Researcher: The target is Mini-ribonuclease 3 from a Clostridia bacterium: MENKEINSLSPLVWAYLGDAVFELMVRAHLVRQGWQKLEDLHRQTTALVNAGAQADLLQSLHGFLSVDEEDLVRRGRNMKSQVPKNISMGEYRLSTGFEALLGYLYLSGKQERLAEIFAYLLEVRGHEK

The starting binder is a nanobody: QVQLVESGGGLVQAGGSLRLSCAASGIIFRYYSMGWYRQAPGKERELVAGITEGRGSTYYADSVKGRFTISRDNAKNTVYLQMNSLKPEDTAVYYCAAEMEVVPPVRYWGQGTQVTVSS

The predicted pose of the binder on its target:
């Protein structure tokens, strides 16, 4: 996709794609880690991809993102939508910002940056948990 | 800047051994799968051995099974290829690769190290 086409999309469309992108990356990672039982794969995936977890992961990216990437996050966070049950408004907006960043990077063909962000998040989460 | 630097290549007689090393920088090494590829003159680059991140599951091409062993040291950001019972057919430039299955997959290459096995 050309950059001007990507920029014309709603940040919610970026987040729509980012949801799938992140889930695929997490699932692939867990399979390659050697998790073989489906119930373990499902549990570990859900622990990383839920909105609260995504909000925490986004906050871990503080200082790691470029100015342009922070702008992508802010534009996703600023979108208004209905907040699902069991999720705070703040967590939901943060998770939308996180997914918007990843969706935009995917559409832009920035796979090296996606890899860099993902490895960083795995490292930070592994040390804290 | 991602860098993969191979070392340990050289000239060896058939039946001999060499140990290749590949030092990685600019990545969080333990989250990358590592591989050794080789390319002989006029031939396509082929995967020789691979090792996943995490548990470190290994893969070997049929032509090297039982003779080559891949290993990794995540503390040193280094992957190794122990090559035993070398044959003239093993003569090639050997390349280290680091891979992550993002969307689409990412792969980084080293500059290569020459291995020459004389008969």
């Amino acid at each position: 996709m050309e950059n001007k086409e990507i920029n014309s999309l709603s940040p919610l469309v970026w987040a729509y794609l980012g949801d799938a992108v992140f889930e695929l990356m997490v699932r692939a990672h867990l399979v390659r880690q050697g998790w073989q039982k489906l119930e373990d794969l499902h549990r570990q995936t859900t622990a990383l991809v839920n909105a609260g977890a995504q909000a925490d992961l986004l906050q871990s990216l503080h200082g790691f993102l470029s100015v342009d990437e922070e702008d992508l996050v802010r534009r996703g966070r600023n979108m208004k939508s209905q907040v699902p049950k069991n999720i705070s408004m703040g967590e939901y907006r943060l998770s939308t910002g996180f997914e918007a960043l990843l969706g935009y990077l995917y559409l832009s063909g920035k796979q090296e940056r996606l890899a860099e962000i993902f490895a960083y998040l795995l490292e930070v989460r592994g040390h804290e948990k | 800047q991602v860098q993969l630097v191979e070392s340990g290549g050289g000239l060896v007689q058939a039946g001999g051994s060499l140990r290749l090393s590949c030092a990685a920088s600019g990545i969080i090494f333990r989250y990358y799968s590592m591989g050794w590829y080789r390319q002989a003159p006029g031939k396509e680059r082929e995967l020789v051995a691979g090792i996943t991140e995490g548990r470190g599951s290994t893969y070997y091409a049929d032509s090297v099974k039982g003779r080559f062993t891949i290993s990794r040291d995540n503390a040193k950001n280094t992957v190794y290829l122990q090559m035993n019972s070398l044959k003239p057919e093993d003569t090639a430039v050997y390349y280290c690769a680091a891979e992550m299955e993002v969307v689409p997959p990412v792969r980084y290459w080293g500059q290569g190290t020459q291995v020459t096995v004389s008969s």

Numbering sequentially along each chain, how does it sit?

Modeller: It lies across a helical surface. CDR1 meets target Ala119, Leu122 and Glu123, while CDR3 covers a largely hydrophobic patch including target Leu24, Met25 and Ala115. All structures and outcomes here are computed, and confirming them would take experiments.

Researcher: In CDR1, Ile28 and Tyr31 touch target Ala119 and Glu123, with Tyr31 also hydrogen-bonding to Glu123 and the Leu122 backbone. In CDR3, Val102 touches target Met25, Gln111 and Ala115. What do Ile28Phe, Tyr31Trp and Val102Tyr together do to complex formation?

Modeller: It is predicted to be strongly favoured, making this variant the reference, the design to beat. Phe28 adds target Tyr120. Trp31 reaches target His29 and keeps the Glu123 hydrogen bond. Tyr102 lies against target Ala28, His29, Arg32 and Phe118, hydrogen-bonding to His29. Larger aromatics probably fill the interface better, though no single change can be credited.

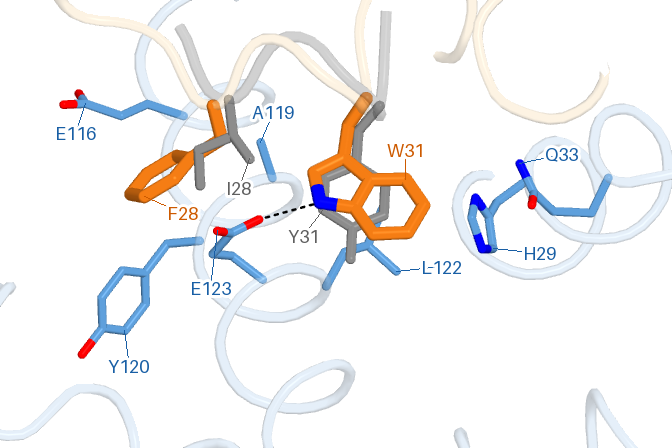
Tyr31Trp and Ile28Phe, with old side chains gray and new ones orange, near target His29, Tyr120 and Glu123 in blue. The close-ups each come from a single predicted structure, whose polar contacts are dashed; a bond that most other predictions lack is treated as absent in the text.

Researcher: Glu53 in CDR2 forms a salt bridge with target Arg32. Would you expect Glu53Gln to help engagement?

Modeller: No, it is expected to hinder it. Gln53 only brushes target His29, Arg32 and Gln33. Glutamine is similar in size but neutral, so the missing charge is the likely cause.

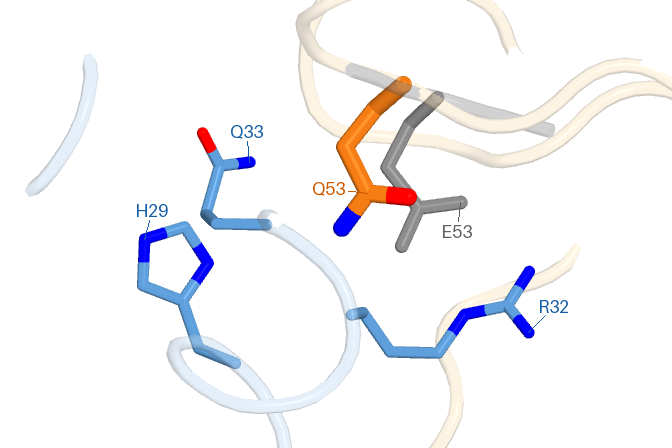
Glu53Gln beside target His29, Arg32 and Gln33.

Researcher: Binder Trp31 touches target His29, Ala119 and Leu122, and Arg55 in CDR2 touches target Gly34. How do Trp31Tyr and Arg55Lys affect binding strength?

Modeller: Predicted strength decreases. Tyr31 hydrogen-bonds to target Leu122 and Glu123 but misses His29, and Lys55 finds no lasting partner. The smaller ring, the lost arginine contact or both could be responsible.

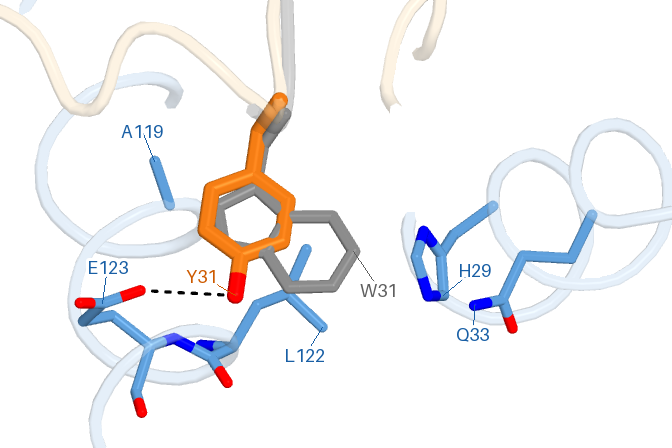
Trp31Tyr among target His29, Ala119, Leu122 and Glu123.

Researcher: In CDR3, Met100 rests on target Ala115 and Glu101 grazes target Arg32. Would Met100Phe with Glu101Pro be an upgrade?

Modeller: Yes, a predicted upgrade, and the new reference. Phe100 spans target Ala115, Phe118 and Ala119, and Pro101 rests against Arg32. Binder Tyr102 and Val103 gain target Leu122 and Met25 respectively, though Trp31 loses target His29 and Ala119. The ring may add hydrophobic burial while proline stiffens the loop.

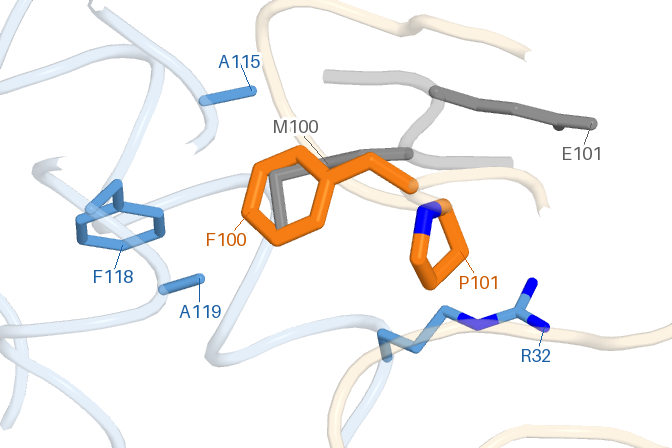
Met100Phe and Glu101Pro with target Arg32, Ala115, Phe118 and Ala119.

Researcher: Binder Tyr102 now contacts target His29, Arg32, Phe118 and Leu122. Predict the effect of Tyr102Ser on complex formation.

Modeller: It is predicted to be strongly disfavoured. Ser102 scarcely reaches target Ala115, and its neighbours Val103 and Pro104 lose target Met25 and Leu114. Serine seems too small to bridge the target helices as the ring does.

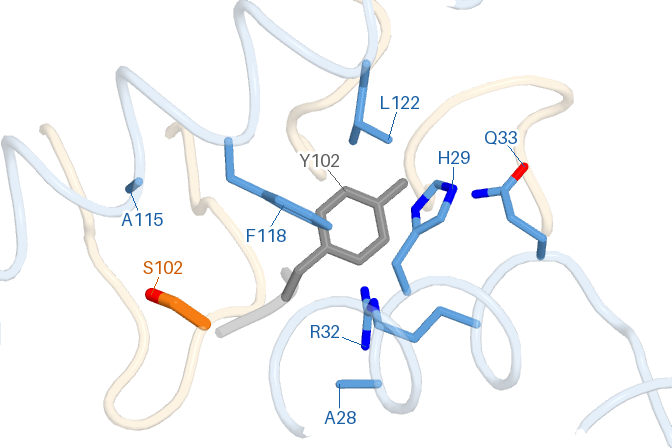
Tyr102Ser amid target His29, Arg32, Phe118 and Leu122.

Researcher: Val106 in CDR3 sits against target Gln111, Glu112 and Ala115. Should Val106Asn help the binder engage?

Modeller: No, it is expected to hinder engagement severely. Asn106 only skims target Gln111 and Ala115, and the variant falls behind even though binder Trp31 and Tyr102 gain interactions with target His29. Valine probably fits the nonpolar parts of this patch better than an amide, which is costly to strip of water.

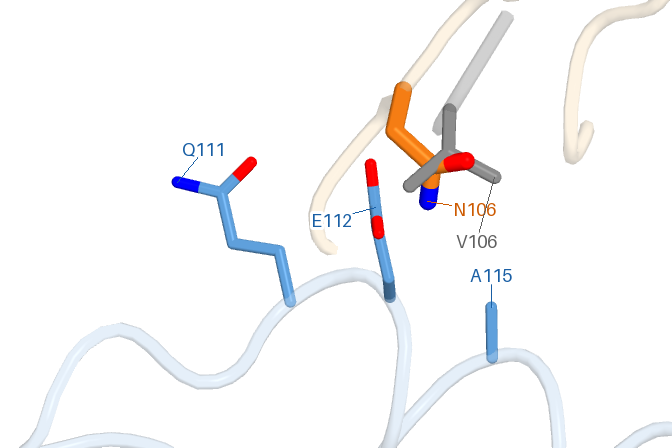
Val106Asn next to target Gln111, Glu112 and Ala115.

Researcher: Binder Phe100 covers target Ala115, Phe118 and Ala119. What is the impact of Phe100Tyr on binding strength?

Modeller: Modelled strength decreases. Tyr100 keeps only target Ala115, and binder Tyr102 loses target Phe118 and Leu122. The added hydroxyl may be hard to accommodate in this hydrophobic spot, displacing the loop.

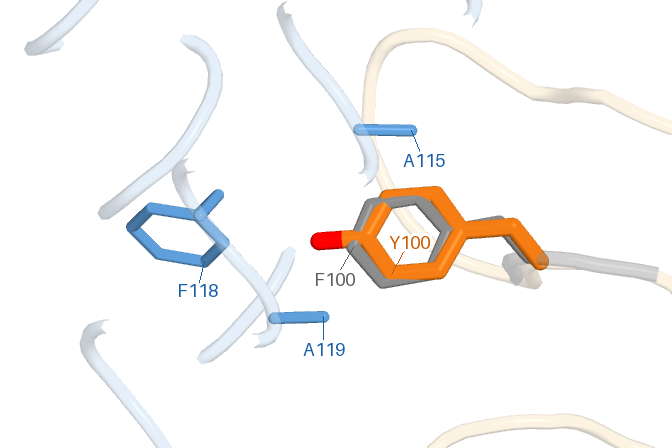
Phe100Tyr with target Ala115, Phe118 and Ala119.

Researcher: Pro104 in CDR3 touches target Gln111, Leu114 and Ala115. Suppose someone swaps in Pro104Leu. Is that an upgrade?

Modeller: Yes, a large predicted upgrade, and it becomes the reference. Leu104 keeps target Leu114 and Ala115 and extends to target Met25 and Tyr106. Binder Pro105 takes over target Gln111, and Trp31 regains target His29 and Ala119, although Phe100 loses Ala119. Leucine likely fills hydrophobic space beyond proline's reach.

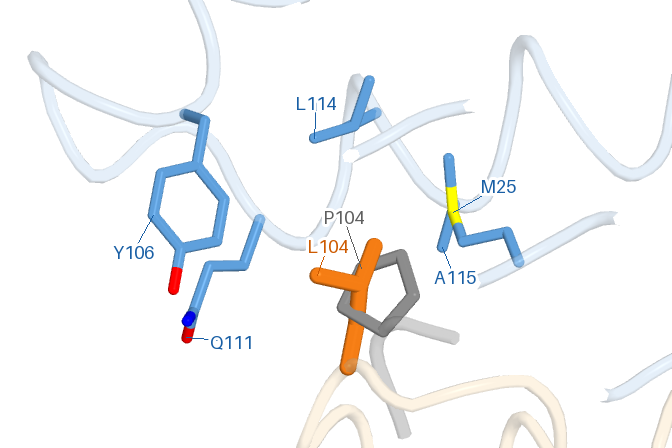
Pro104Leu among target Met25, Tyr106, Leu114 and Ala115.

Researcher: Binder Glu53 pairs with target Arg32, and Phe100 touches target Ala115 and Phe118. How does complex formation fare with Glu53Ile and Phe100Asn?

Modeller: It is predicted to be heavily disfavoured, with no reliable bound arrangement from which to read contacts. Removing a salt bridge and a hydrophobic ring together plausibly costs too much.

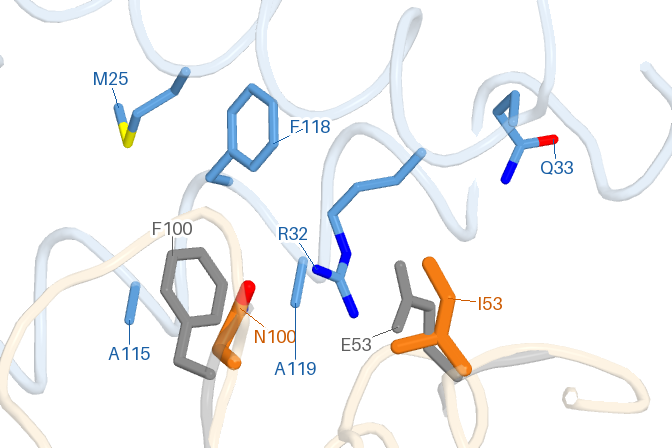
Phe100Asn and Glu53Ile, overlaid on the reference pose, near target Arg32, Ala115 and Phe118.

Researcher: Binder Phe28 lies against target Phe64, Ala119, Tyr120 and Glu123, while Pro101 and Pro105 touch target Arg32 and Gln111 respectively. Would you expect Phe28Asp, Pro101Ile and Pro105Gln to help?

Modeller: No, predicted engagement is far poorer, and the binder cannot be placed with confidence. Aspartate might be repelled by target Glu123, and losing both prolines might loosen CDR3, but these effects cannot be separated.

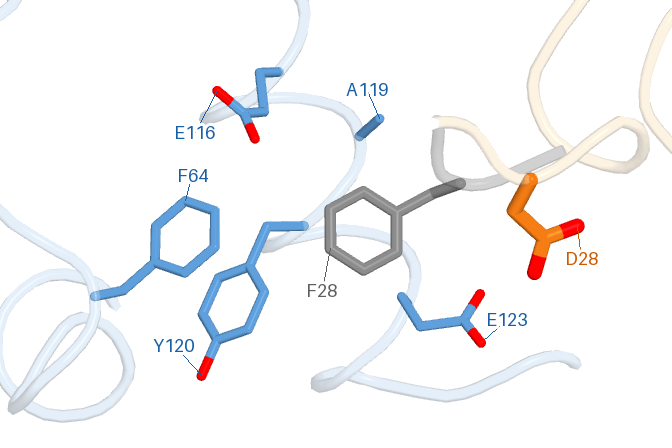
Phe28Asp, overlaid on the reference pose, near target Phe64, Tyr120 and Glu123.

Researcher: In CDR3, Tyr102 bridges target His29 and Phe118, Leu104 reaches target Met25 and Tyr106, and Tyr108 touches target Glu112. What do Tyr102Met, Leu104Ser and Tyr108Phe do to binding strength?

Modeller: Computed strength drops sharply. Met102 touches only target Met25, Ser104 just grazes target Gln111, and Phe108 keeps target Glu112. Binder Glu53, Val103 and Pro105 also lose packing. Reduced bulk at 102 and 104 is a likely explanation, though neither change is isolated.

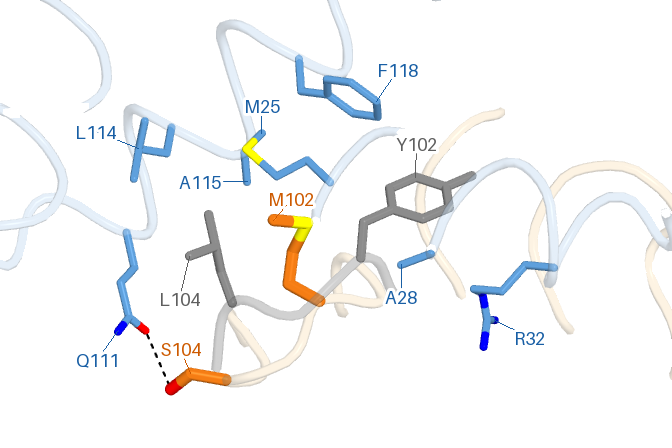
Tyr102Met and Leu104Ser with target Met25, Arg32, Gln111 and Phe118.

Researcher: Tyr32 in CDR1 makes only glancing contact with target Ala115, Glu116 and Ala119. Would Tyr32Glu be an upgrade?

Modeller: No, a major predicted downgrade, with no dependable placement. Such light contacts do not explain so large an effect. Glutamate may repel target Glu116, or the ring may support the binder's own loops.

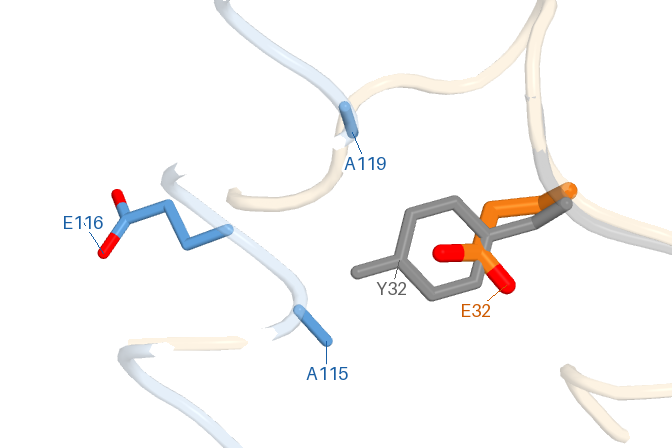
Tyr32Glu, overlaid on the reference pose, beside target Ala115, Glu116 and Ala119.

Researcher: In CDR1, Arg30 brushes target Glu123, while Trp31 contacts target His29, Ala119, Leu122 and Glu123. Predict complex formation with Arg30Phe and Trp31Tyr.

Modeller: It is predicted to be disfavoured. Phe30 makes no consistent contact. Tyr31 hydrogen-bonds to the target's Leu122 backbone but gives up His29 and Ala119. This again suggests that tryptophan's breadth is useful, though another change accompanies its removal here too.

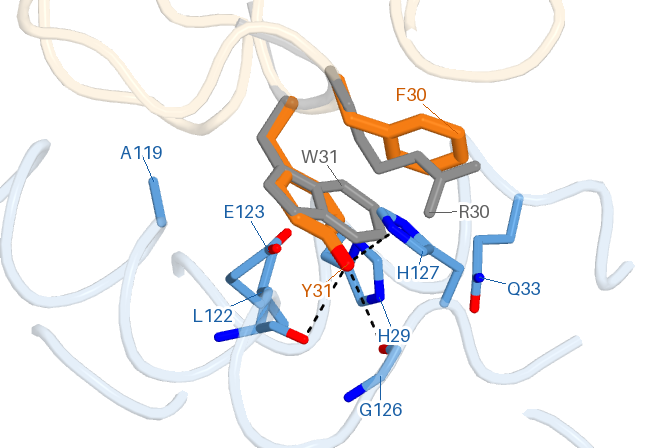
Trp31Tyr and Arg30Phe near target His29, Leu122, Glu123 and His127.

Researcher: Binder Trp31 hydrogen-bonds to target Glu123, Tyr102 lies between target His29 and Phe118, and Leu104 meets target Met25 and Leu114. Should Trp31Phe, Tyr102Val and Leu104Arg help engagement?

Modeller: No, they are expected to hinder it greatly, and no trustworthy complex emerges. Shrinking two aromatics while putting a charge into a hydrophobic site probably undermines the core of the interface.

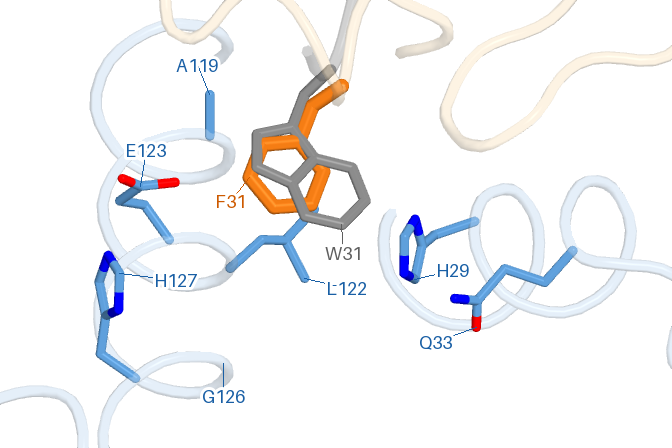
Trp31Phe near target His29, Ala119, Leu122 and Glu123.

Researcher: Binder Phe100 and Tyr102 both touch target Phe118, with Phe100 also on target Ala115. How do Phe100Asp and Tyr102Phe affect binding strength?

Modeller: Predicted strength falls steeply, and the binder's position is uncertain. Burying aspartate is a plausible cause, but the cost of losing the tyrosine hydroxyl cannot be judged separately.

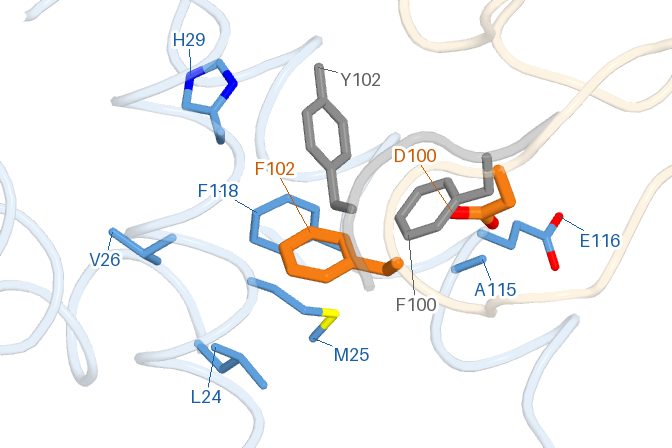
Tyr102Phe and Phe100Asp, overlaid on the reference pose, near target His29, Ala115 and Phe118.

Researcher: Which design is best overall?

Modeller: The one carrying Ile28Phe, Tyr31Trp, Met100Phe, Glu101Pro, Val102Tyr and Pro104Leu. It is predicted to bind far better than the start, with a confidently modelled interface. Its sequence is: QVQLVESGGGLVQAGGSLRLSCAASGIFFRWYSMGWYRQAPGKERELVAGITEGRGSTYYADSVKGRFTISRDNAKNTVYLQMNSLKPEDTAVYYCAAEFPYVLPVRYWGQGTQVTVSS

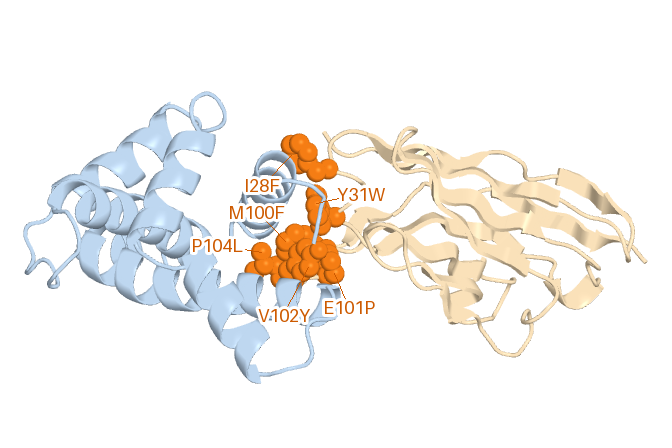
The final complex, with the target pale blue, the binder pale orange and side chains that differ from the start as orange spheres.

Researcher: What does this target want from a binder?

Modeller: The predictions favour a hydrophobic CDR3 covering the target's helices around Met25, Ala115 and Phe118. Single changes support phenylalanine over tyrosine at binder position 100, a large ring at 102, leucine at 104 and nonpolar valine at 106, plus a negative charge at 53 to pair with target Arg32. Binder Phe28 and Trp31, near target Glu123, and Pro101 are supported only by combined changes. The predictions also favour keeping binder Tyr32 despite its light contact, and avoiding small polar or charged side chains across the hydrophobic contacts.